# Improving a Minibinder Against a Bacterial Ahsa1-Like Domain

The target is an Activator of Hsp90 ATPase homologue 1/2-like C-terminal domain-containing protein from Burkholderiales.

Target sequence: MLIRAPAAAVFAAFVEPAWLKKFWLKKASGPLAVGQAVQWEFLVPGAREQVKAVRLEPGRHITFNWSDGTTVDIRLARFGRATRVTVEMTGFRGKSAADEAVGATEGFAIVLCDLKALLEQGTSGGMVRDKARLIAAQP

Starting binder, the first baseline: SDSDLSIRIEDLSPLERMERSLARAEAELASISEGDDGTYEIKVAGVTYTGTARELREVARLLRERLDRFERLQ

Every structure and every effect on binding described here comes from a structure prediction model, not from a laboratory test.

## Round 1: D4S/I7K

The double mutant D4S/I7K was far inferior by the score, so the baseline stayed as it was. In the baseline, the binder's loop residue D4 sat against the target's G91 and formed a salt bridge with R93. I7, on the first strand, lay against M89, F92, A101, A104 and T105. The model gave no reliable placement for the mutant, so its new contacts cannot be read. A likely reason is I7K, which puts a charge among mostly nonpolar neighbors.

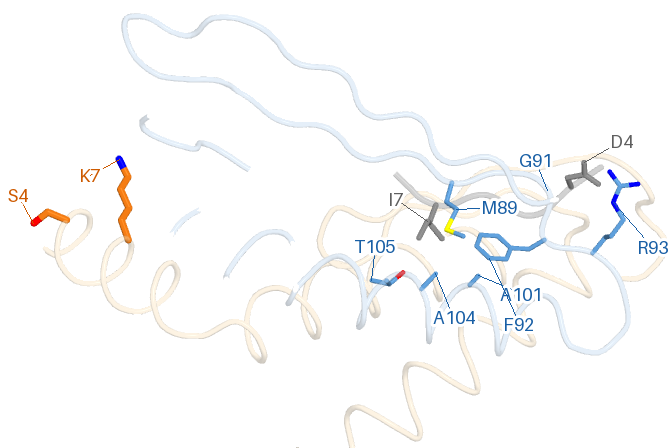
D4S and I7K laid onto the earlier design's pose, with old side chains gray, new ones orange and target residues including M89, F92 and R93 blue. Each close-up shows one of several predicted models, with close polar atoms joined by dashes; a bond that most other predictions lack is treated as absent in the text.

## Round 2: I9V/E58D/R66Q

Three mutations were combined: I9V on the first strand, and E58D and R66Q on the second helix. The set was far inferior by the score, and the baseline was kept. I9 had paired with the target's V87 through its backbone, E58 had touched A98, and R66 had contacted V102 while forming a salt bridge with E106. No trustworthy pose came back. Glutamine has no charge to offer E106, which may have contributed, but the three effects cannot be separated.

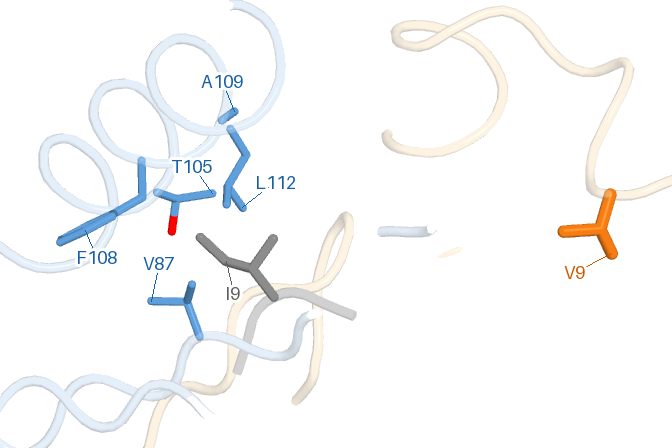
I9V laid onto the earlier design's pose, near target residues V87, T105, F108, A109 and L112.

## Round 3: S6Y/R66V

With S6Y on the first strand and R66V on the second helix, the design was again far inferior by the score and was set aside. The baseline's S6 was a small side chain resting on the target's T90, while R66 held its salt bridge with E106. The prediction was too uncertain to show what replaced either contact. Valine cannot form that salt bridge and tyrosine is much bulkier than serine; either change could plausibly have hurt.

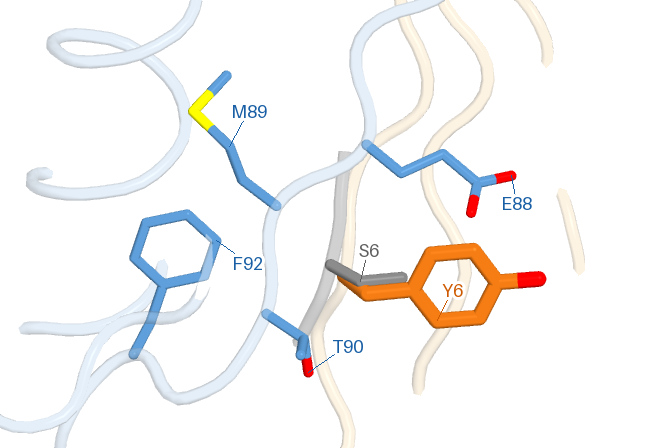
S6Y near target residues E88, M89, T90 and F92.

## Round 4: L5Y/S6Y/V47Q

This round joined L5Y, S6Y and V47Q. By the score the triple mutant was far inferior, leaving the baseline unchanged. L5, in the loop before the first strand, had a backbone hydrogen bond with F92 and nonpolar contact with F92, A97, A98 and A101. S6 met T90, and V47, on the third strand, met T105. None of these could be followed into a dependable new pose. Two large tyrosines side by side may have been too bulky here, though V47Q also changed polarity.

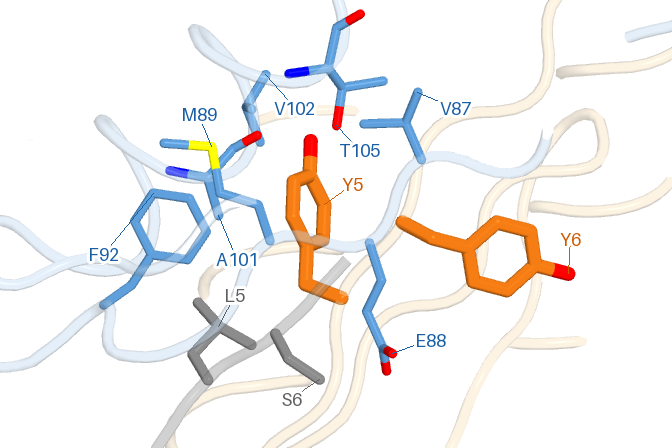
L5Y and S6Y laid onto the earlier design's pose, near target residues including M89, F92 and A101.

## Round 5: L62N/R66K

L62N and R66K, both on the second helix, made a design far inferior by the score, and the baseline carried on. L62 had contacted the target's A98, D99 and V102, with R66 a turn further along at V102 and E106. The mutant's pose was not predicted with confidence. Lysine keeps the positive charge, so L62N, which puts a polar group in a largely nonpolar spot, is the likelier problem, but only as an inference.

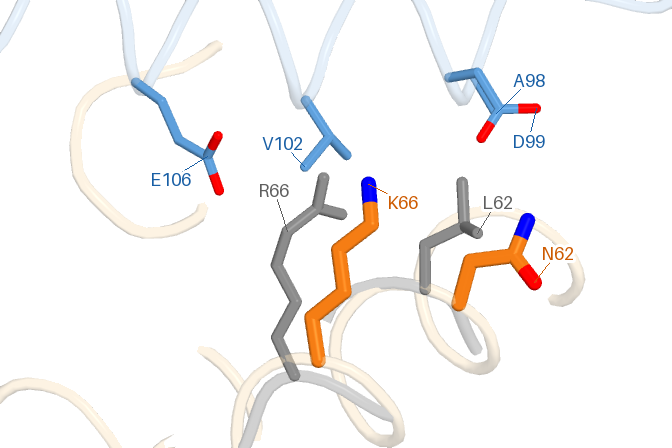
L62N and R66K laid onto the earlier design's pose, near target residues A98, D99, V102 and E106.

## Round 6: D2E/D4T/E10D

Three loop mutations, D2E, D4T and E10D, gave a design that was inferior by the score, though not drastically so. The baseline remained in place. Position 2 had no lasting target contact before or after. T4 lost both the G91 contact and the R93 salt bridge, keeping only a faint touch on F92. D10 retained the backbone hydrogen bond with M1 and added a hydrogen bond to T86. The weaker contact at position 4 may explain the drop, and the gain at position 10 did not make up for it.

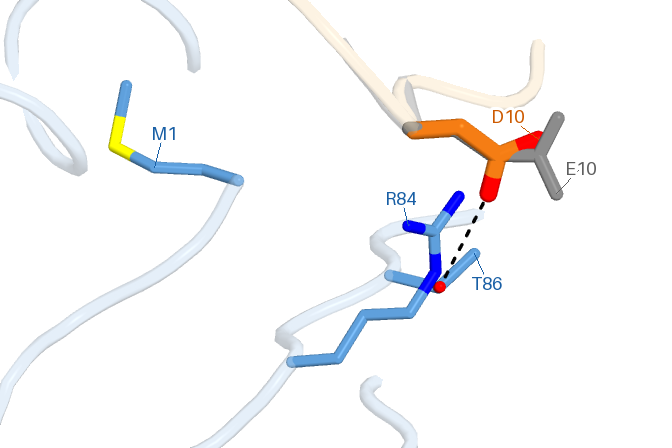
E10D near target residues M1, R84 and T86.

## Round 7: D2E/D4S/D36S

D2E, D4S and D36S together came out level with the baseline by the score, so none was carried forward. S4 gave up the charge that D4 had offered R93, yet still rested against both G91 and R93. E2 only grazed R93, and loop position 36 had no steady contact either way. The salt bridge at position 4 therefore seems to matter little in the model, at least in this combination.

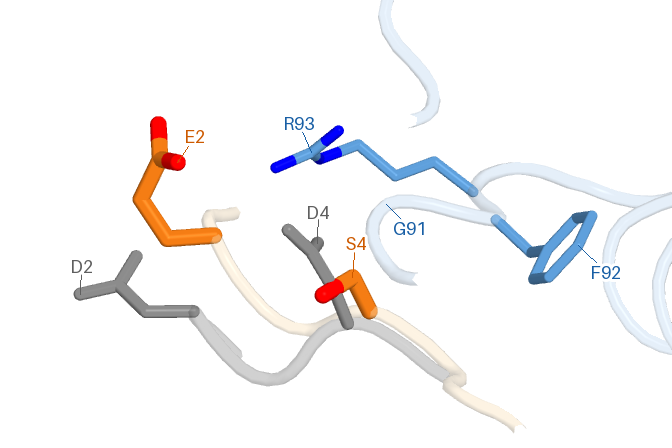
D4S and D2E near target residues G91, F92 and R93.

## Round 8: D4S/I7F

D4S returned, this time with I7F, and the pair was superior by the score. Both mutations entered the baseline. S4 again sat on G91 and R93. F7 kept the backbone hydrogen bond with M89 and the same neighbors as I7: M89, F92, A101, A104 and T105. Nearby, the binder's I9 gained contact with T105 and F108. The larger, nonpolar phenylalanine probably fills this site better. One less favorable feature appeared: the binder's E58 now lay near the target's D99, which carries the same charge.

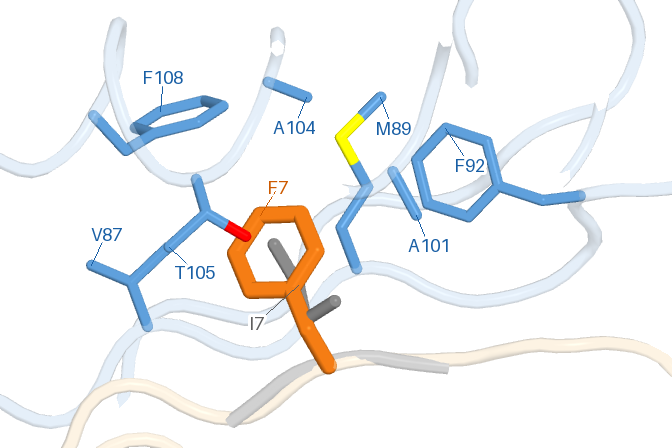
I7F near target residues including M89, F92, A101, A104 and T105.

## Round 9: L5Y/S6L/L12W

On the new baseline, L5Y, S6L and L12W were combined. The result was far inferior by the score, and the baseline held. L5 had been bonded to F92 through its backbone and had lain on A97, A98 and A101; S6 had touched T90; L12, in the loop after the first strand, had met M1 and A109. The model could not settle on a pose. All three side chains grew, so crowding is a reasonable suspicion, with no way to say where.

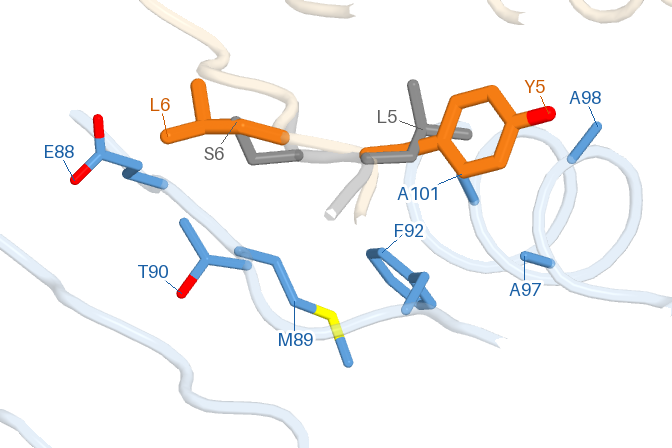
L5Y and S6L near target residues including T90, F92, A97, A98 and A101.

## Round 10: L5V/L12V/E55L

L5V, L12V and E55L produced a design far superior by the score, and all three joined the baseline. V5 kept its backbone hydrogen bond with F92 but touched only A97 beyond it. V12 held M1 and A109 and added C113. On the second helix, L55 made only glancing contact with A97 and A98, much as E55 had with F92 and A98. The like-charge approach of E58 to D99 also disappeared. These modest contact changes do not fully account for so large a gain, and no single mutation can claim it.

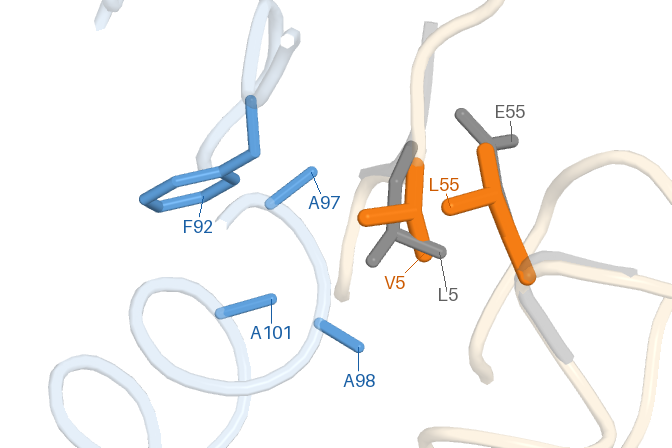
L5V and E55L near target residues F92, A97, A98 and A101.

## Round 11: F7I/L63H

F7I restored the starting residue at position 7, while L63H altered the second helix. Together they were far inferior by the score, and F7 and L63 stayed. I7 kept its backbone hydrogen bond with M89 but lost contact with F92. H63 still touched V102, as L63 had. V5 gained F92 and A101, while V12 lost C113 and R8 lost E88. The smaller side chain at position 7 may fill its site less well, but histidine's polarity could also have counted.

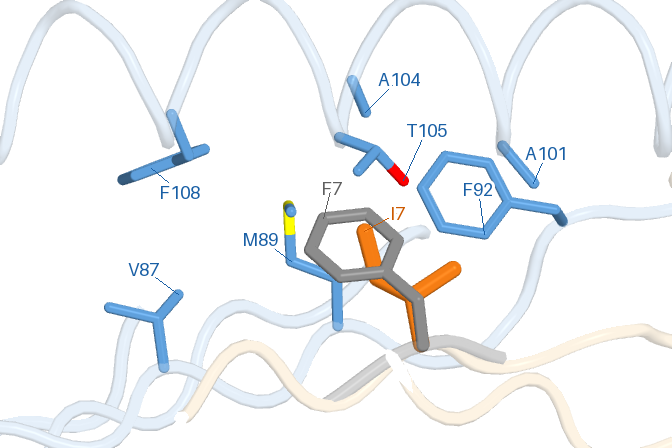
F7I near target residues including M89, F92, A101, A104 and T105.

## Round 12: S1D/F7Y/E10L

The combination S1D, F7Y and E10L was far inferior by the score and was not adopted. In the baseline, S1 barely reached the target's G94, F7 occupied its mostly nonpolar site, and E10 formed a backbone hydrogen bond with M1. No firm pose emerged for the mutant. Tyrosine adds a polar hydroxyl to phenylalanine's ring, which may not suit the site, but E10L also removed a charge.

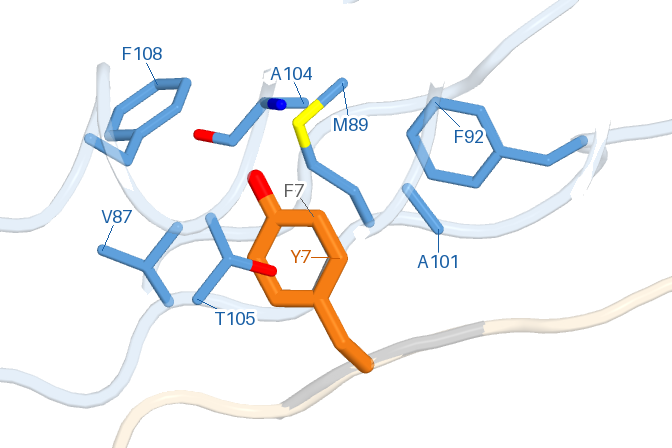
F7Y near target residues including M89, F92, A101, A104 and T105.

## Round 13: S3E/V5M/S6M

S3E, V5M and S6M left the design level with the baseline by the score, so it was not carried forward. M5 kept the backbone hydrogen bond with F92 and reached F92, A97, A98 and A101, more than V5 had. M6 touched E88 as well as T90, and the binder's R8 gained a salt bridge with E88. E3 made only slight contacts, and S4 lost G91. More contacts brought no predicted advantage, perhaps because long, flexible methionines are costly to hold in place.

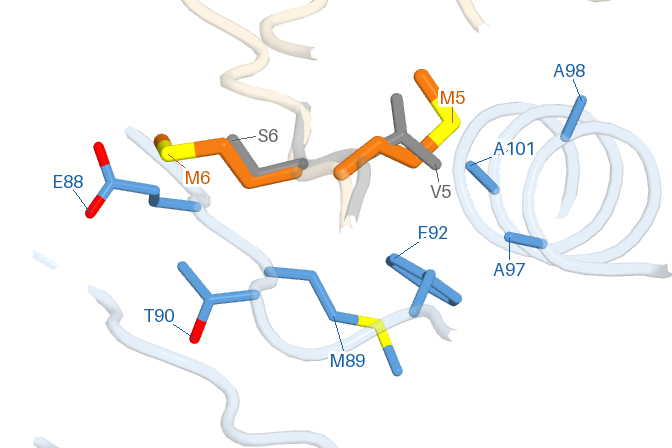
V5M and S6M near target residues including E88, T90, F92, A97 and A101.

## Round 14: F7Y/E10A/L62K

F7Y appeared again, now with E10A and L62K, and the design was far inferior by the score. The baseline was unchanged. F7 and E10 had the roles already described, while L62 lay on A98, D99 and V102. The new pose was too uncertain to interpret. L62K places a charge where a nonpolar side chain had touched two nonpolar residues, a plausible cause alongside the tyrosine.

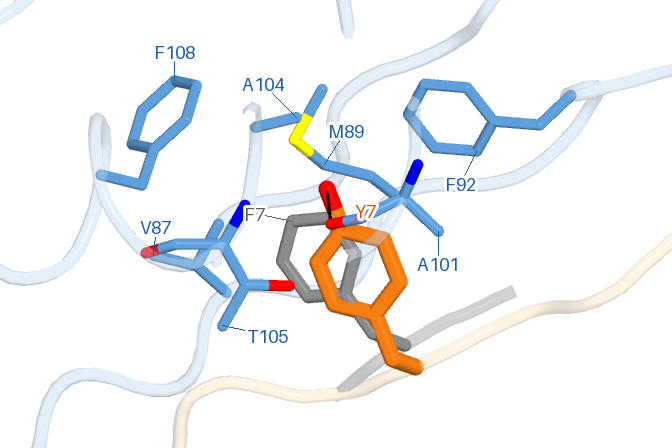
F7Y near target residues including V87, M89, F92, T105 and F108.

## Round 15: E58R/L73A

E58R and L73A, both on the second helix, were superior by the score as a pair and became part of the baseline. R58 kept the contact with A98 and gained a salt bridge with the target's D99. Position 73 had no steady target contact before or after. The reversal of charge beside an acidic residue is the likely source of the gain.

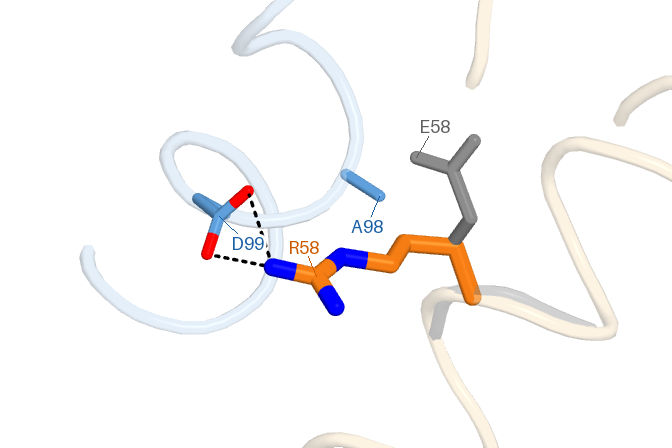
E58R near target residues A98 and D99.

## Round 16: V12T/L62M

V12T and L62M made a design far inferior by the score, and the baseline stood. T12 barely brushed M1 and A109 and lost C113, whereas M62 kept all of L62's partners: A98, D99 and V102. R66 also lost its packing against E106. Threonine's added polarity may suit position 12 poorly, though a contribution from L62M cannot be excluded.

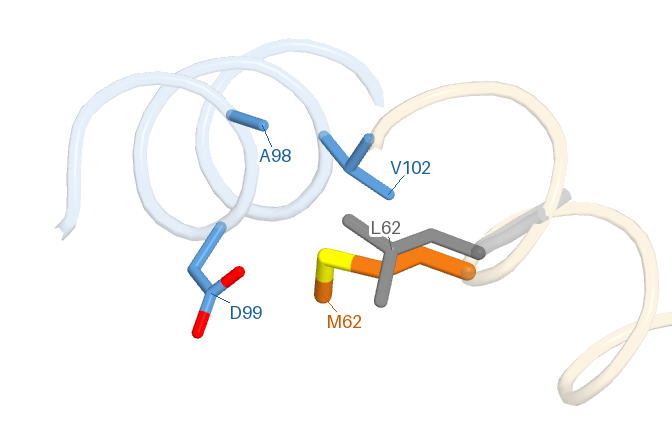
L62M near target residues A98, D99 and V102.

## The best design

The best design is the baseline left by round 15. It carries D4S, L5V, I7F, L12V, E55L, E58R and L73A, and is far superior to the start by the score, with a confidently predicted interface.

Final sequence: SDSSVSFRIEDVSPLERMERSLARAEAELASISEGDDGTYEIKVAGVTYTGTARLLRRVARLLRERLDRFERAQ

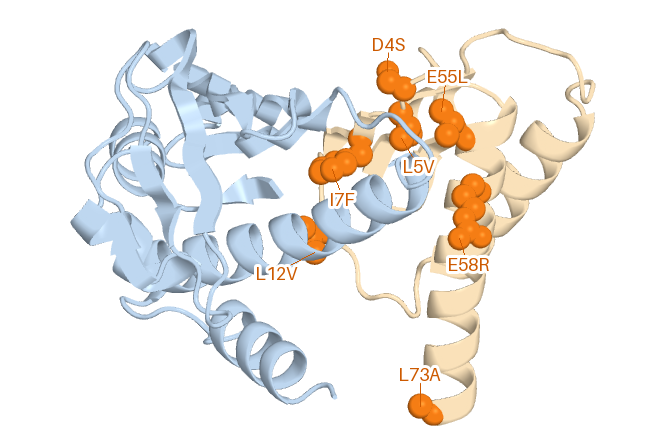
The whole final complex, with the target pale blue, the binder pale orange and the side chains that differ from the start shown as orange spheres.

## What this target wants from a binder

The predictions favor a nonpolar first strand and a second helix that pairs its charges with the target's. Position 7 is central: phenylalanine among M89, F92, A101, A104 and T105 did best, while sets containing lysine, tyrosine or a return to isoleucine were far inferior. Position 5 favors a modest nonpolar side chain such as valine; methionine was tolerated, but both sets with tyrosine fared badly. Serine is the safe choice at position 6, where methionine was also tolerated.

At position 12, valine suits the site formed by M1, A109 and C113, and tryptophan and threonine appeared only in far inferior sets. On the helix, leucine at 62 and arginine at 66 are best left alone, since every set that changed either one failed by the score. Arginine at 58 is favored opposite D99, where an acid would face like charge. At position 4, serine can replace aspartate despite the lost salt bridge. Glutamate at 10 is worth keeping, as all three sets that replaced it were inferior.

The main things to avoid are charge or added polarity at positions 7 and 62, and large aromatics at 5 and 6. Because mutations always came in groups, these remain predicted tendencies, not isolated effects.